# A nanobody around an exposed tryptophan

Let's begin with a tryptophan. It sat on a strand of our target, a DUF4258 domain-containing protein, with leucines just along the chain and a lysine-bearing loop nearby.

The target sequence: MCKKFFARMFGGKKNPDSLRYRREMANTIAGHSIRYVTEKRNGVDEVIGRGGSVDIRNGEFIVFASSEVLFRCNVDELRAWELLSRDGVVLTAPDKESGGAERTIIVYYVYYR

The starting nanobody: EVQLVESGGRLVRTGGSLRLSCAASGFTSSLEIMGWFRQAPGKEREVVAAINLGIDVATHASFVKGRFTISRDNAKNTVYLQMNSLKPEDTAVYYCAATPNNGGIMASGYDYWGQGTQVTVSS

Every structure and binding outcome here was computed, with no measurement behind it. Numbering runs sequentially along each chain, not by an antibody scheme, and mutated positions are always the nanobody's.

At the start, binder residues I33, A50, N52, V57, T59 and I105 surrounded that tryptophan, W81. Each mutant was built on and compared with the best design so far, which I'll call the baseline.

## The edges of the site

I to Q at position 55, in CDR2, was likely a setback. Isoleucine had rested against target T104, and the glutamine mutant could not be placed reliably. A polar amide may have suited that spot less well.

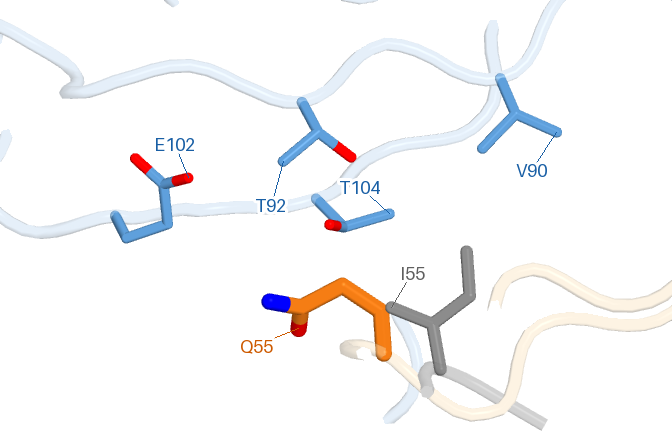
I to Q at position 55 near target V90, T92 and T104, with the old side chain gray, the new one orange and target residues blue. Throughout, dashed lines are the polar contacts of just the one model drawn; a bond that most other predictions lack is treated as absent in the text.

For N to Y at position 101 with M to R at position 106, both in CDR3, the predicted verdict was strongly favorable. Asparagine had touched target P16, and tyrosine reached K13 too, while position 106 had no lasting contact either way. The pose shifted: binder N102 met target P16 and hydrogen-bonded to Y21 and the A80 backbone, while binder I105 left target W81 and L84. The broad ring plausibly helped, though neither mutation was tested alone. This pair became the baseline.

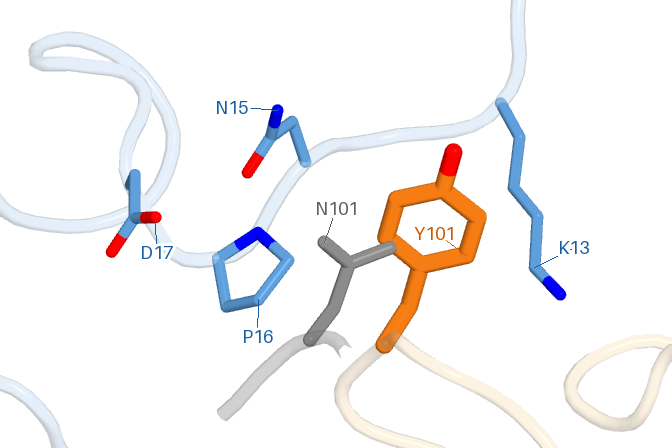
N to Y at position 101, beside target K13, N15 and P16.

Versus that baseline, S to D at position 108 with D to R at position 111 was predicted to bind worse. In CDR3, S108 had grazed target K13 and D111 had formed a salt bridge with it, but neither replacement held a contact. Binder N102 also lost its bond to target Y21. Arginine near lysine may have been repelled, but either mutation could have been responsible.

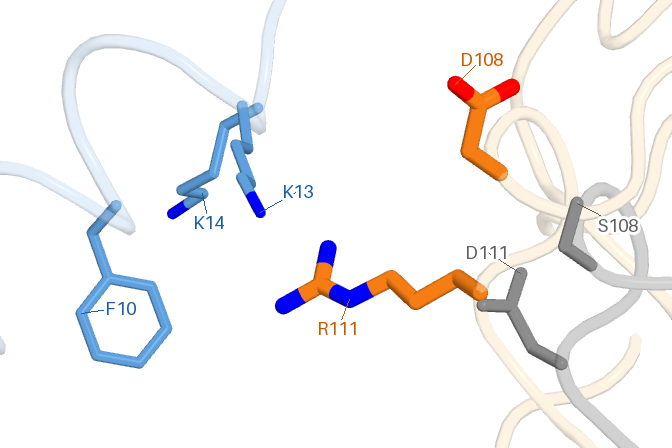
S to D at position 108 and D to R at position 111, near target K13 and K14.

## The tryptophan patch and its flanks

Put simply, T to L at position 59 made the modelled binder stick far less tightly. This CDR2 threonine had nestled against target W81, L83 and L84 and hydrogen-bonded to the L84 backbone. Leucine, bulkier and lacking a hydroxyl, gave no trustworthy pose.

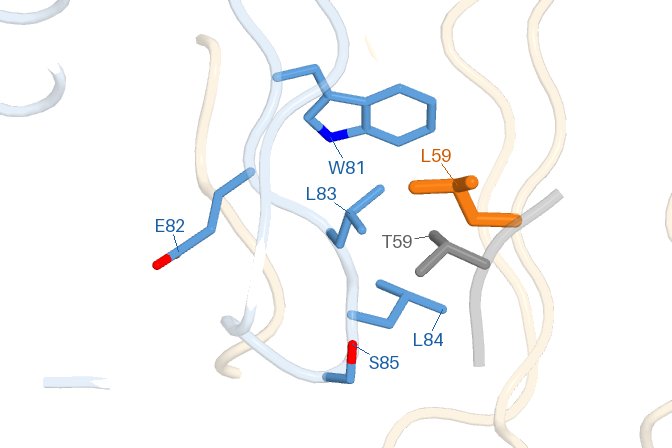
T to L at position 59, among target W81, L83 and L84.

The computed verdict on Y to W at position 101 was essentially unchanged binding. The new ring kept target P16 and traded K13 for N15, suggesting that either aromatic could lie along this loop. Tyrosine stayed.

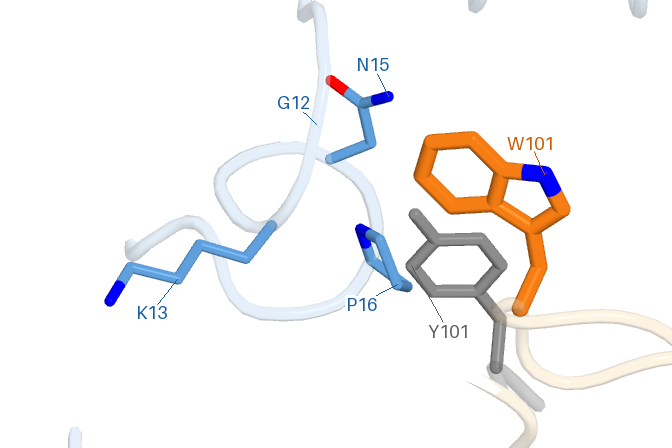
Y to W at position 101, beside target K13, N15 and P16.

D to E at position 56, in CDR2, was likely a wash. The salt bridge to target K40 disappeared while the backbone hydrogen bond to it survived, so the charge pairing seemed to add little.

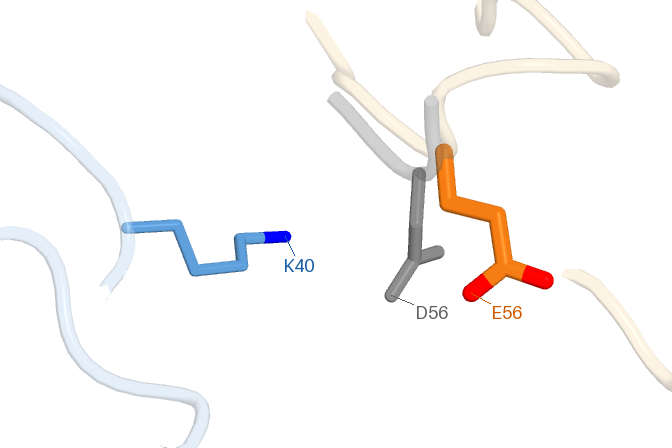
D to E at position 56, beside target K40.

For T to I at position 59, the predicted verdict was strongly unfavorable. No dependable pose replaced threonine's fit against target W81, L83 and L84. Isoleucine branches as threonine does, yet it fared like leucine, which pointed to the missing hydroxyl, the added bulk, or both.

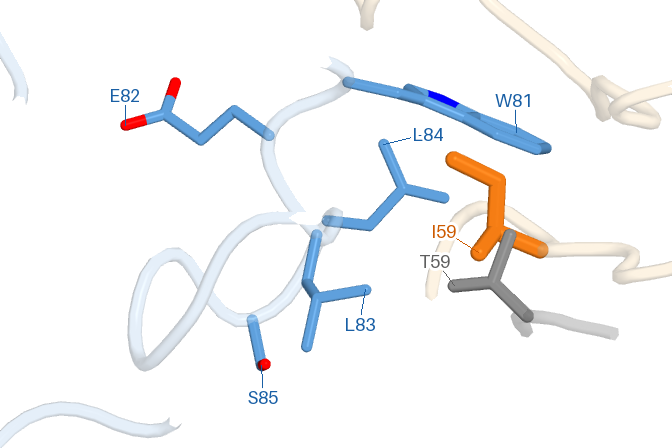
T to I at position 59, among target W81, L83 and L84.

Against the baseline, Y to P at position 101 was predicted to bind far worse. Tyrosine had covered target K13 and P16, and the mutant's placement was uncertain. Proline removed the aromatic surface and may also have bent CDR3 out of shape.

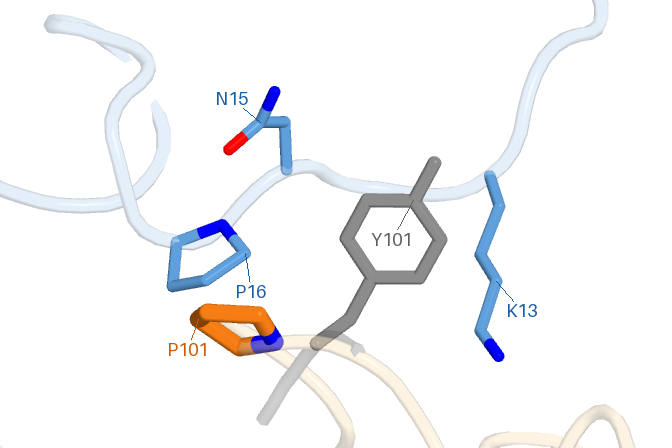
Y to P at position 101, laid onto the earlier design's pose near target K13, N15 and P16.

In short, A to M at position 50 loosened the predicted grip. This CDR2 alanine had touched target W81. Methionine reached L84 as well, but binder N102 lost its bond to the target's A80 backbone, perhaps because the longer side chain crowded the interface.

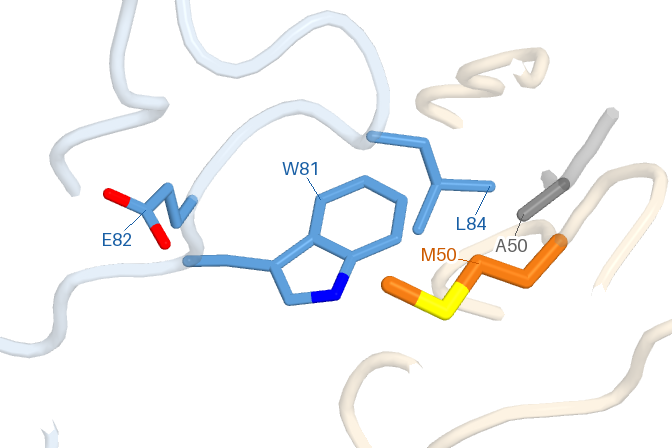
A to M at position 50, beside target W81 and L84.

## CDR3 and the target's basic residues

The verdict on I to M at position 105 was improved binding in the model. Isoleucine had contacted only target R86, whereas methionine spanned E82, L84 and R86. Binder N102 also gained a backbone-to-backbone bond with target K14. A flexible, unbranched chain apparently followed this surface better, and it joined the baseline.

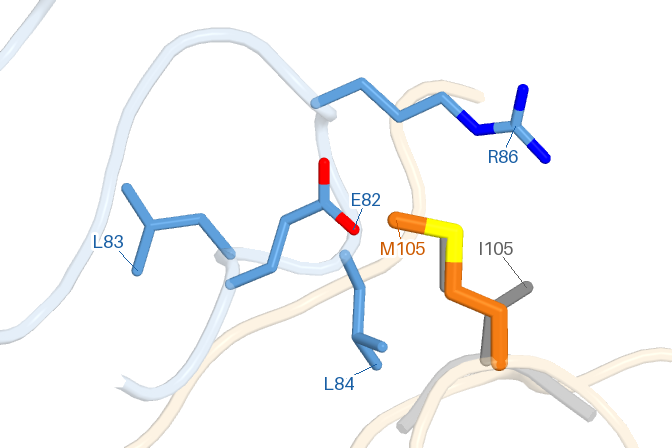
I to M at position 105, along target E82, L84 and R86.

Y to N at position 101 with G to N at position 104 was likely a step back. Tyrosine by now lay along target K13 through P16, and asparagine kept only P16. Position 104 lost its faint touch on target L84, and binder N102 let go of target K14. Losing the ring was a plausible cause, though replacing a flexible glycine could also have mattered.

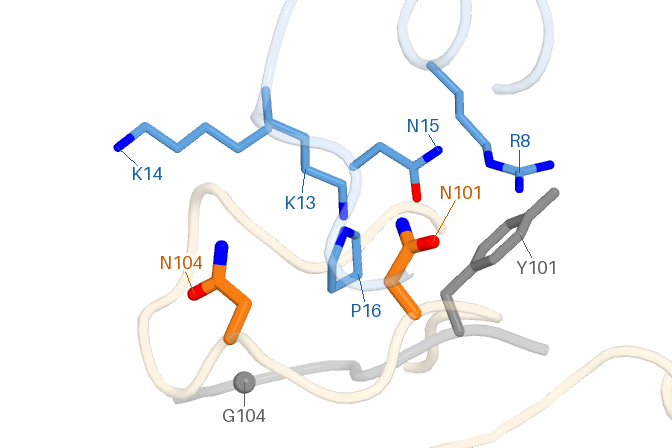
Y to N at position 101 and G to N at position 104, near target K13 through P16.

For E to K at position 32, in CDR1, the predicted verdict was neutral. A salt bridge with target R79 gave way to glancing contacts with P16 and D17. Those contacts did not explain why reversing the charge cost so little.

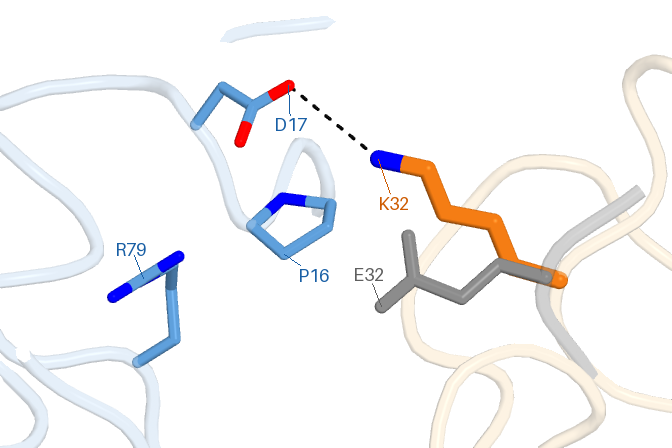
E to K at position 32, near target P16, D17 and R79.

Versus the baseline, G to D at position 109 was predicted to bind better. Glycine had only brushed target K14, while aspartate leaned against it and formed a salt bridge. Binder V57 also picked up target V90. Giving that lysine an acidic partner probably helped, and the mutation was carried forward.

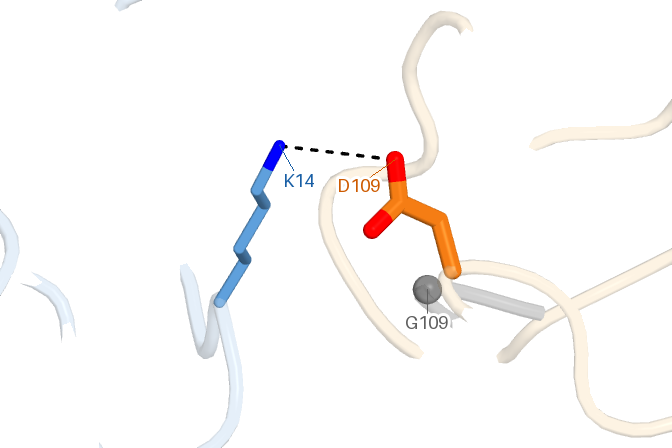
G to D at position 109, beside target K14.

Put simply, D to P at position 111 made the modelled binder stick less tightly. The salt bridge with target K13 vanished, and binder Y101 slipped off target N15. Either the lost charge or proline's rigid backbone could have been the cause.

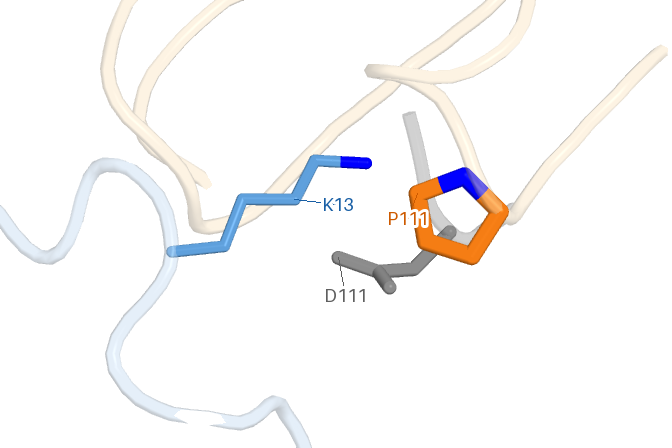
D to P at position 111, beside target K13.

The computed verdict on D to L at position 111 was roughly unchanged binding. Leucine also gave up target K13, and the bridge from binder E32 to target R79 went too. So the K13 bridge looked dispensable, and proline's penalty more likely came from its backbone. Aspartate stayed.

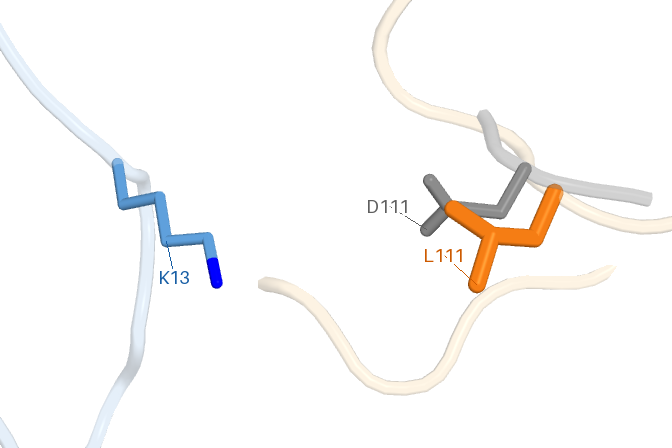
D to L at position 111, beside target K13.

## Along the target's strands

V to I at position 57, in CDR2, was likely a wash. Valine had touched target W81 and V90, and isoleucine touched V90 and I106. One hydrophobic contact seemed to substitute for another.

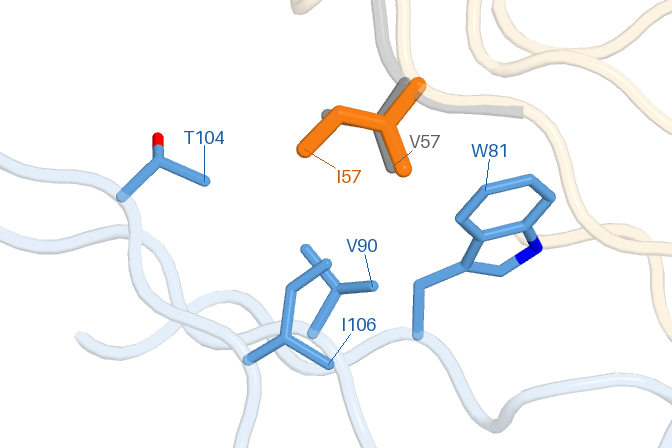
V to I at position 57, among target W81, V90 and I106.

For M to Q at position 105, the predicted verdict was unfavorable. Glutamine kept target L84 and hydrogen-bonded to the E82 backbone, but lost R86, and binder Y101 and D109 lost some packing on the target's lysine loop. Here the new bond apparently did not repay the lost packing.

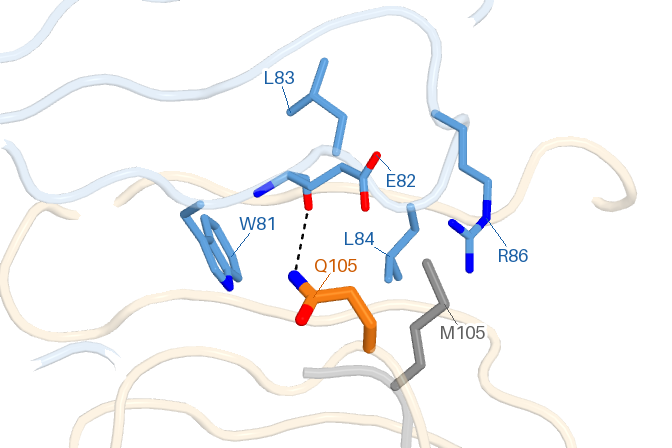
M to Q at position 105, along target E82, L84 and R86.

Against the baseline, G to L at position 103 with M to Q at position 105 was predicted to bind about equally well. Leucine kept glycine's backbone bond to target W81 and added contacts with P16 and Y21, while glutamine engaged target E82 in place of L84 and R86. Since glutamine alone had hurt, leucine seemed to compensate. The baseline stood.

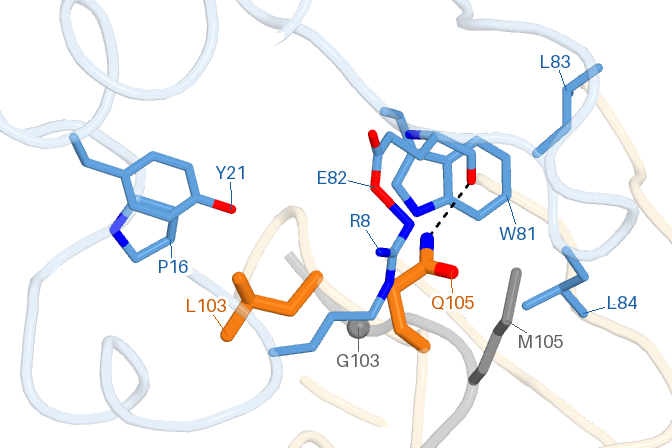
G to L at position 103 and M to Q at position 105, near target P16, Y21, W81 and E82.

## The whole interface

The best design carried N to Y at position 101, I to M at position 105, M to R at position 106 and G to D at position 109. It was predicted to bind far better than the start, with a confidently modelled interface.

Its sequence: EVQLVESGGRLVRTGGSLRLSCAASGFTSSLEIMGWFRQAPGKEREVVAAINLGIDVATHASFVKGRFTISRDNAKNTVYLQMNSLKPEDTAVYYCAATPYNGGMRASDYDYWGQGTQVTVSS

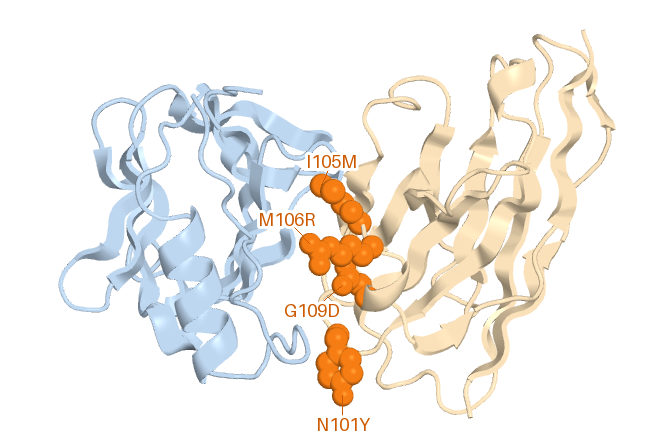
The final complex, with the target pale blue, the binder pale orange and side chains that differ from the start as orange spheres.

So what did this target want? Around its W81 and L84, the predictions favored a close fit from the binder: a small alanine at 50, valine or isoleucine at 57, a hydrogen-bonding threonine at 59 and a flexible methionine at 105, with isoleucine at 55 on the rim. Along the target's K13 to P16 loop, they favored an aromatic ring at binder position 101, next to the hydrogen-bonding N102, and an aspartate at 109 facing target K14.

Salt bridges from binder positions 32, 56 and 111 appeared optional. The predictions argued against larger hydrophobic side chains at 50 or 59, a lone change to glutamine at 55 or 105, and proline at 101 or 111.